User: The target is a Pseudomonadota lipoprotein SmpA/OmlA domain-containing protein.

Target sequence: MRPIIILCLALVGCSAGARFDKTAWRDADLSGRERAEMLPDFLTRYPLNGRTRTEIIALLGEPTPTDKWVGTEMTYVLGNDGSYMAIDHEWLLIELDQRQKAVSFETVRD

Starting binder: SPVAVMYQIKRMIDNERRRLRASGLSPEEIEREWRAFAARVMRYLDERAAGFPEEERAILYRYTEDKLRRPQ

The two are predicted to dock like this:
Amino acid sequence: MRPIIILCLALVGCSAGARFDKTAWRDADLSGRERAEMLPDFLTRYPLNGRTRTEIIALLGEPTPTDKWVGTEMTYVLGNDGSYMAIDHEWLLIELDQRQKAVSFETVRD
Amino acid sequence: SPVAVMYQIKRMIDNERRRLRASGLSPEEIEREWRAFAARVMRYLDERAAGFPEEERAILYRYTEDKLRRPQ
């Protein structure tokens, strides 16, 4: 029996975020971290780069309205930033090219 | 309390960023306005945190200085 791999798999499993689900994303409590915890799984299963604005809306819903990120066409609040005080929010910013296709993204705090 | 001071600093910063975004000022003018604003925030923090334990002061200063690095 070769048990050497078991520890590595257990660590990966423990560090994995939540599975992405469109209903859970839509209904997330934005004072928590439900969206932030789903984001890694979303990005793995639905890589953003090359997707159109319309395709992204079909997956994540309408962008979060905000005046914080002027010049960024698609922004999504993810919840609190996970810090000790948790008074700031974390955001997903998606940059589109002139054909309305995602070319980059980042997460930021406000 | 330290939390109350942190919320007030967040509000001050959010309001100034909003004001500068709407201002029509040049990049040089925005930088000058931001520097003056940052000095006012640090004075507020010095005054309001003076009686706090050092650990709480360290949290407030780190948060505030990080937020003040950029006007956005």

Model: All structures and binding effects here are computed, not measured.

User: Binder Arg21, in helix 1, forms a salt bridge and a backbone hydrogen bond with target Asp67. What would you anticipate from Arg21Asn?

Model: Essentially no predicted change. The shorter, neutral Asn makes no steady contact, but binder Arg18 also pairs with Asp67 in the starting design, which may cushion the loss. The starting design remains the template, the best so far.

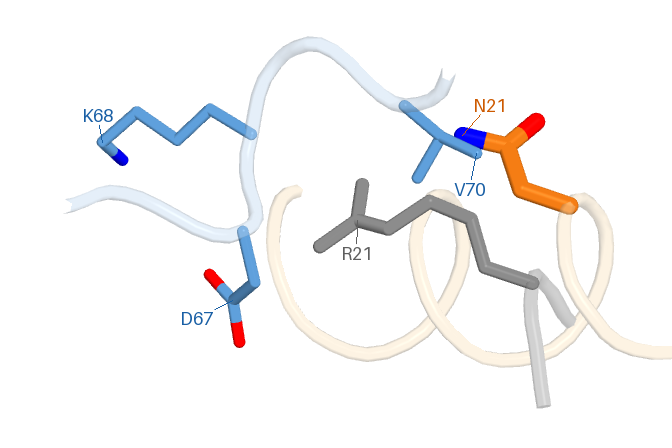
Arg21Asn near target Asp67, Lys68 and Val70, with the old side chain gray, the new one orange and target residues blue. In every panel, a dashed line is a polar contact in that particular model; the text goes by what most predictions agree on, which may be fewer bonds.

User: Binder Val3 rests on target Met85. Binder Lys10 lies against target Ile87 and pairs with Asp88 and Asp110, near the like-charged Lys68. Should I worry about Val3Ala with Lys10Gly?

Model: Yes, binding is predicted to worsen, so the template stays. The mutant has no reliable docking position. Lost packing, lost charge or a helix loosened by glycine could each contribute.

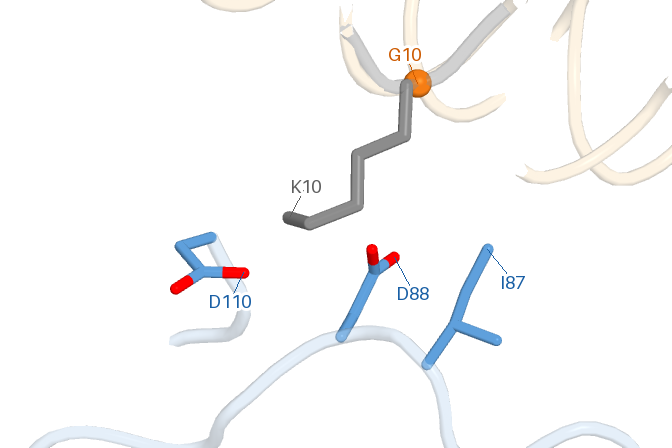
Lys10Gly laid onto the earlier pose, with target Ile87, Asp88 and Asp110.

User: Binder Glu56, in helix 3, has no steady target contact. Should Glu56Asp be avoided?

Model: No, it boosts predicted binding and joins the template. Asp56 makes no steady contact either, so the contacts don't explain the gain.

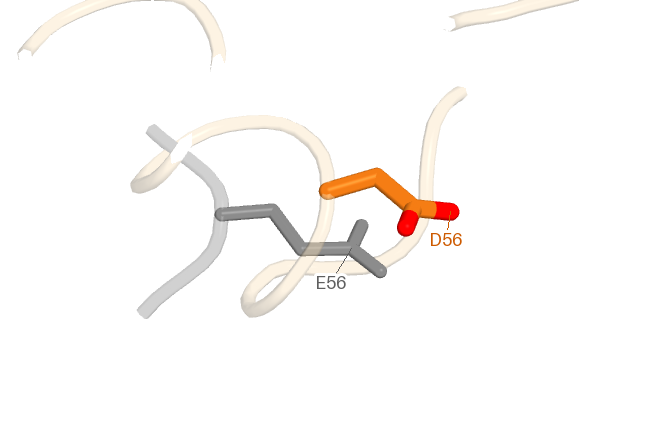
Glu56Asp, with no target residue close enough to draw.

User: Binder Tyr63 lies against target Ile87 and Asp88, hydrogen-bonding to the latter. Binder Arg70, in a loop, hydrogen-bonds to target Arg109's backbone. Which way does Tyr63Lys with Arg70Gln push binding?

Model: Sharply downward in the prediction, and neither edit is kept. No convincing complex emerges. Two contact points change together, so neither can be blamed alone.

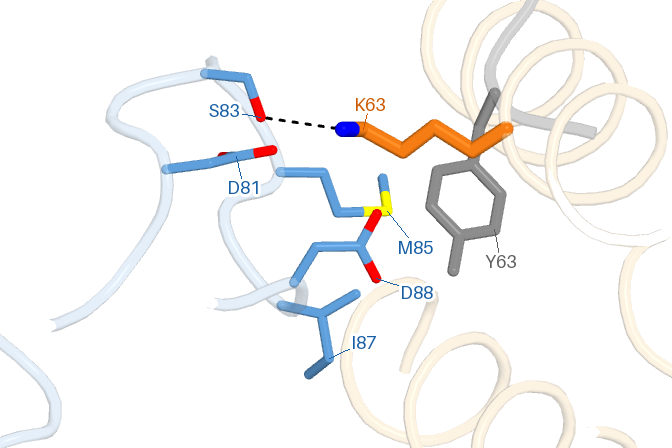
Tyr63Lys near target Asp81, Met85, Ile87 and Asp88.

User: Binder Leu60 has no steady contact. Is Leu60Met likely to strengthen binding?

Model: No, it is predicted to be about neutral, and the template stays. Met60 only grazes target Met85, while binder Met6 loses its packing there and binder Arg21 leaves target Lys68. These shifts may cancel out.

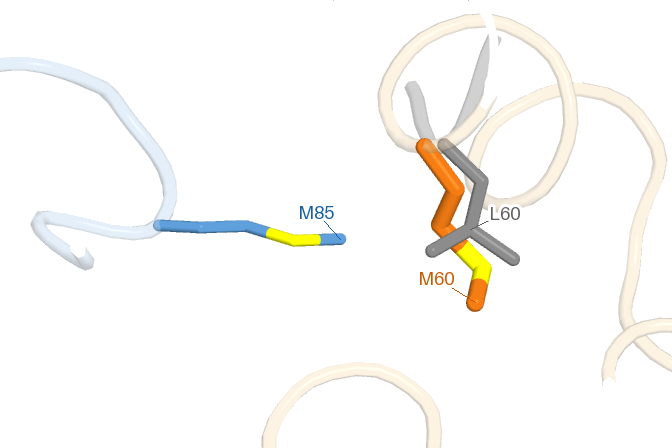
Leu60Met beside target Met85.

User: Binder Ile59 sits against target Met85. Any binding benefit from Ile59Phe?

Model: None. It is a large predicted liability and is dropped. The mutant's placement is uncertain; perhaps the bulkier ring does not fit among this template's side chains.

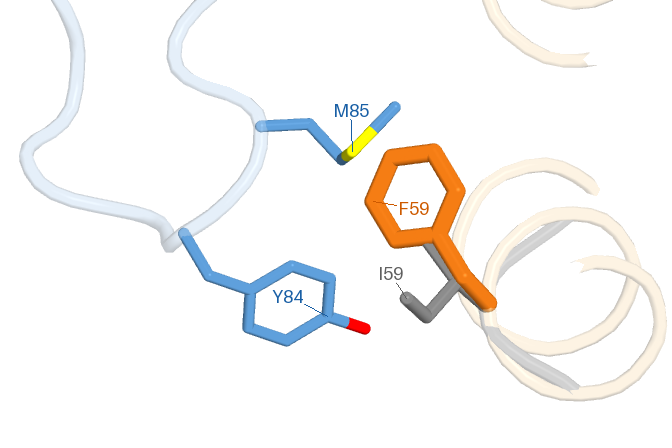
Ile59Phe laid onto the earlier pose, with target Tyr84 and Met85.

User: What would you anticipate from Ile59Phe with Tyr63Arg, replacing the binder residues on target Met85 and on Ile87 and Asp88?

Model: A predicted improvement, and both enter the template. Phe59 spreads over target Ser83, Tyr84 and Met85. Arg63 forms salt bridges with target Asp81 and Asp88 and leans on Arg109 despite their like charges. Binder Asp56 gains a hydrogen bond to target Tyr84. At target Ile87, binder Val3 gains packing and Lys10 trades packing for a backbone hydrogen bond, while binder Arg21 leaves target Lys68.

Since Phe59 alone fares badly, Arg63 appears to matter, perhaps by suiting the acidic patch and making room for the ring one helical turn away. It isn't tested alone.

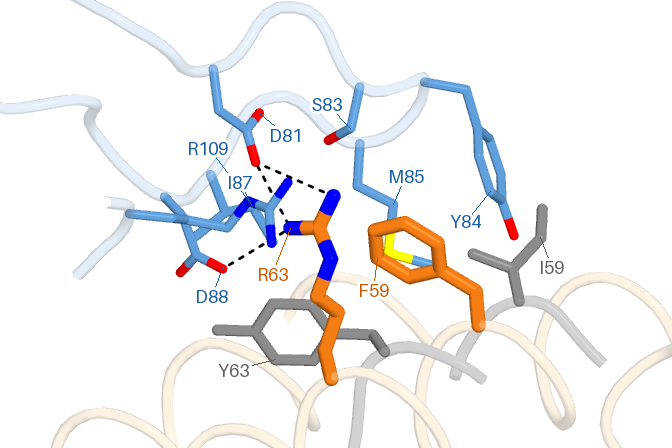
Tyr63Arg and Ile59Phe with target Asp81, Ser83, Tyr84, Met85, Asp88 and Arg109.

User: Binder Arg70 now touches target Trp69 as well as bonding to Arg109's backbone. I'm worried about Arg70Leu. Should I be?

Model: Yes, modelled binding declines, so Arg70 stays. Leu still touches Trp69, but its side chain cannot donate a hydrogen bond, which probably matters here. Binder Val3 also slips off target Ile87.

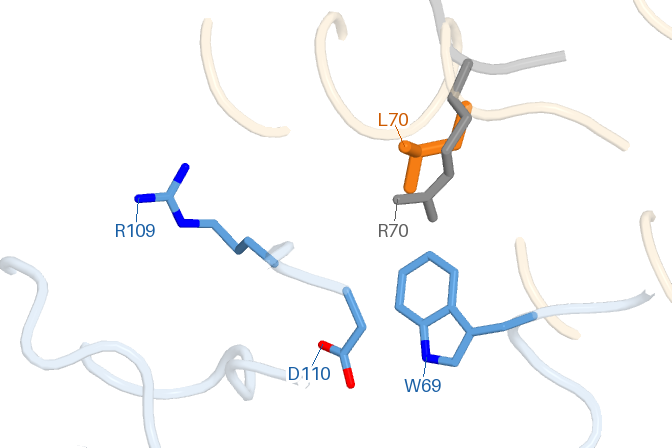
Arg70Leu near target Trp69, Arg109 and Asp110.

User: In this template, binder Leu60 rests on target Met85. Should Leu60Met be avoided here?

Model: No, it raises predicted binding and is kept. Met60 touches the same residue, so the contacts give no clear reason. Its flexible chain may fit better now that positions 59 and 63 have changed, which would explain why the same edit is neutral in the earlier template.

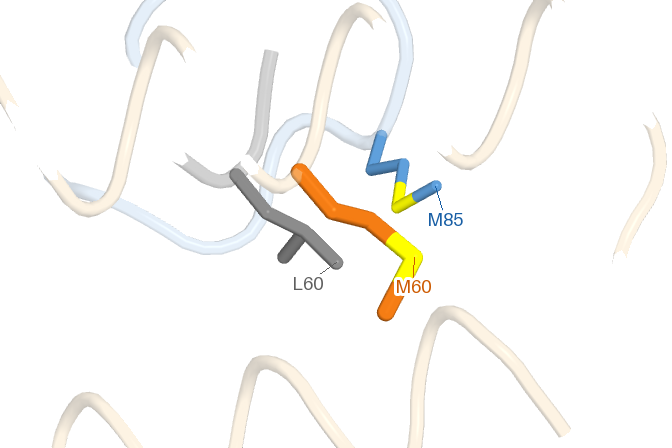
Leu60Met beside target Met85.

User: Binder Lys10 pairs with target Asp88 and Asp110 and bonds to Ile87's backbone, while binder Ala58 has no steady contact. In which direction does Lys10Arg with Ala58Arg push binding?

Model: Upward, by prediction, and both carry forward. Arg10 keeps both salt bridges and hydrogen-bonds to target His89 instead of Ile87, though it sits near positive Lys68. Binder Met6 regains target Met85, and Arg58 makes no steady contact. Arginine's broad charged tip plausibly serves several partners at once, but the two edits aren't separated.

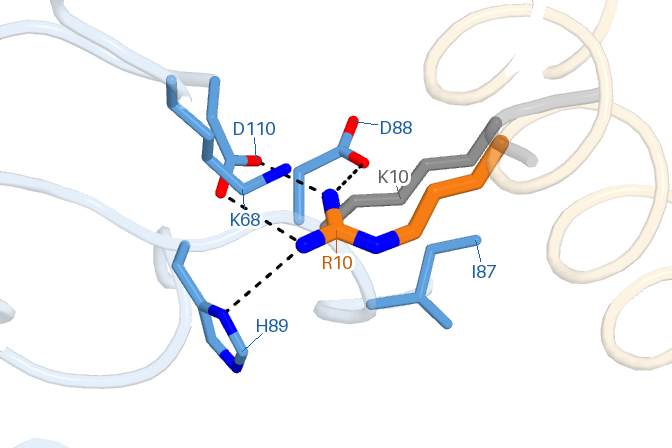
Lys10Arg with target Lys68, Ile87, Asp88, His89 and Asp110.

User: Binder Pro2 lies against target Met85. Is Pro2Met likely to strengthen binding?

Model: No, it is predicted to weaken it greatly, so Pro2 stays. Met2 still touches Met85, and binder Arg70 gains contact with target Trp69. However, binder Met6, Arg10 and Glu55 lose target Ile87, His89 and Tyr84, respectively. Rigid proline may set the start of helix 1 in a way that supports those contacts.

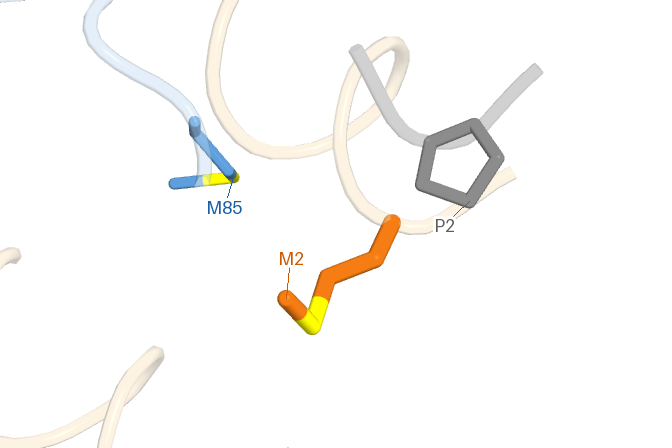
Pro2Met beside target Met85.

User: Binder Val3 rests on target Met85, and binder Arg10 holds Asp88, Asp110 and His89. Any benefit from Val3Thr with Arg10His?

Model: None. Predicted binding falls steeply, and the template stands. The more polar Thr3 only brushes target Met85 and Ile87, and His10, shorter and mostly uncharged, has no steady partner. Binder Met6 also loses Met85, and Arg21 its bond to target Asp67. Either edit could be responsible.

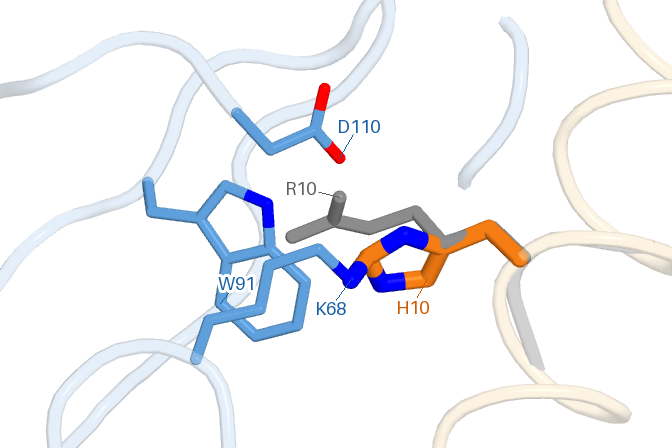
Arg10His with the old binder laid onto the new pose, near target Lys68, Trp91 and Asp110.

User: Binder Arg21 now bonds to target Asp67's backbone and touches Val70. What would you anticipate from Arg21Pro?

Model: A predicted decline, so it is dropped. Pro21 has no steady contact, though binder Arg70 regains its bond to target Arg109. Asn21 also lacks contacts yet is neutral in the starting design, so proline's disruption of the helix is the likelier cause.

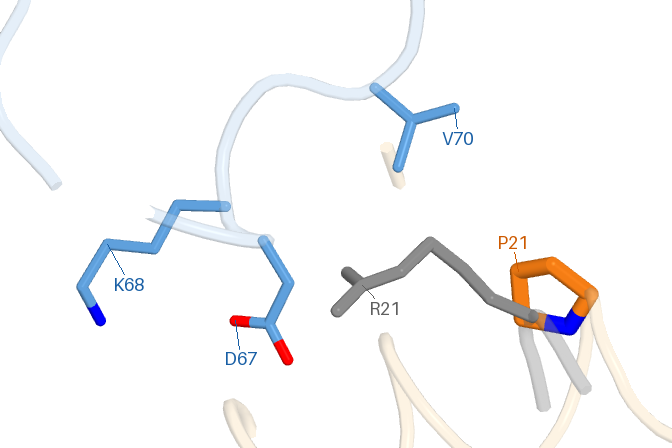
Arg21Pro near target Asp67, Lys68 and Val70.

User: Should I worry about Arg10Tyr alone, at the binder position holding target Asp88, Asp110 and His89?

Model: Yes, predicted binding is far worse, and Arg10 stays. The mutant finds no dependable pose. Tyrosine cannot form salt bridges, and together with the Gly and His mutants this suggests the site needs a long, positive side chain.

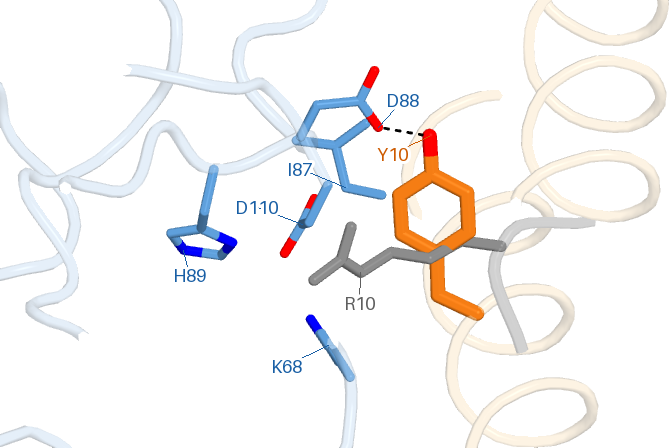
Arg10Tyr near target Lys68, Asp88, His89 and Asp110.

User: Binder Pro2 touches target Met85, and binder Arg63 pairs with Asp81 and Asp88 while leaning on Arg109. Should Pro2Val with Arg63Trp be avoided?

Model: Yes, computed binding drops heavily, and neither is kept. Val2 still touches Met85. Trp63 lies against target Ile87 and Asp88 and hydrogen-bonds to the latter, but the salt bridges are gone. Binder Val3 and Met6 lose Met85, and Arg10 trades its His89 bond for packing on Ile87 and Asp110. Since replacing Pro2 alone can be costly, Trp63's share is unclear.

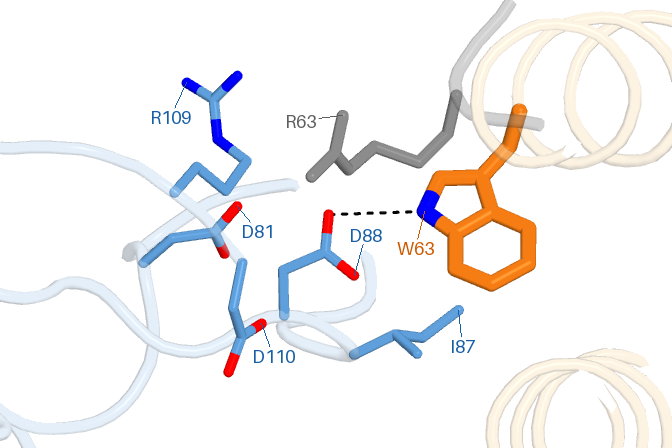
Arg63Trp near target Asp81, Ile87, Asp88 and Arg109.

User: Binder Asp66 has no steady contact in this template. Which way does Asp66Glu push binding?

Model: Upward in the prediction, and it joins the template. Glu66 forms a salt bridge with target Arg109, probably thanks to its extra reach. Binder Arg70 also settles on target Trp69. These gains seem to outweigh binder Arg63 losing target Asp81 and binder Arg62 approaching the like-charged Arg109.

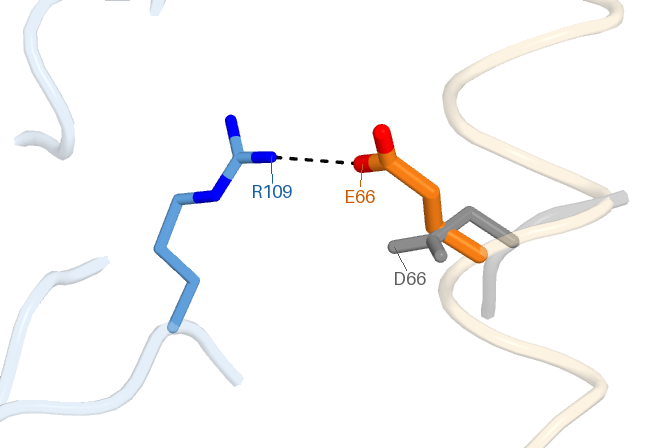
Asp66Glu beside target Arg109.

User: Which design is best overall?

Model: The one carrying Lys10Arg, Glu56Asp, Ala58Arg, Ile59Phe, Leu60Met, Tyr63Arg and Asp66Glu. It is predicted to bind far better than the start, with a confidently modelled interface.

Final binder: SPVAVMYQIRRMIDNERRRLRASGLSPEEIEREWRAFAARVMRYLDERAAGFPEEDRRFMYRRTEEKLRRPQ

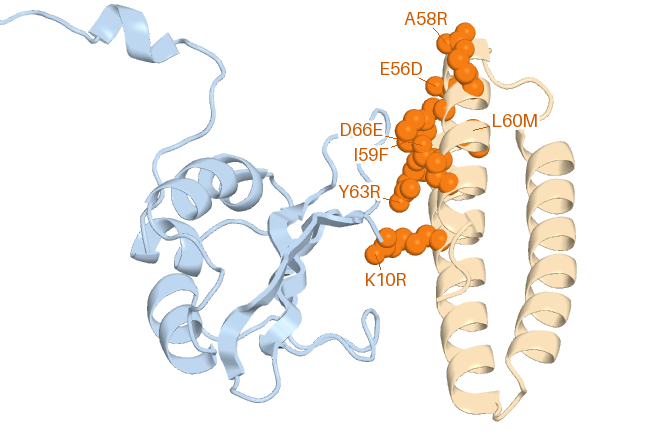
The final complex, with the target pale blue, the binder pale orange and side chains that differ from the start as orange spheres.

User: What does this target want from a binder?

Model: The predictions favor a nonpolar cover for the target's loop at Tyr84, Met85 and Ile87. Binder Pro2, Val3, Met6, Phe59 and Met60 surround Met85, Tyr7 covers Ile87, and Asp56 hydrogen-bonds to Tyr84.

They also favor matching charges beside that patch. Binder Arg10, Arg63 and Lys67 converge on target Asp88, with Arg10 also reaching Asp110. Binder Glu66 pairs with target Arg109, whose backbone accepts a hydrogen bond from binder Arg70. Binder Asp14 and Arg18 meet target Lys68 and Asp67.

They argue against replacing binder Pro2, losing the positive charge at 10, putting leucine at 70 or proline at 21, and placing Phe59 beside Tyr63. The ring at 59 is favored in combination with Arg63, so those neighbors are best chosen together.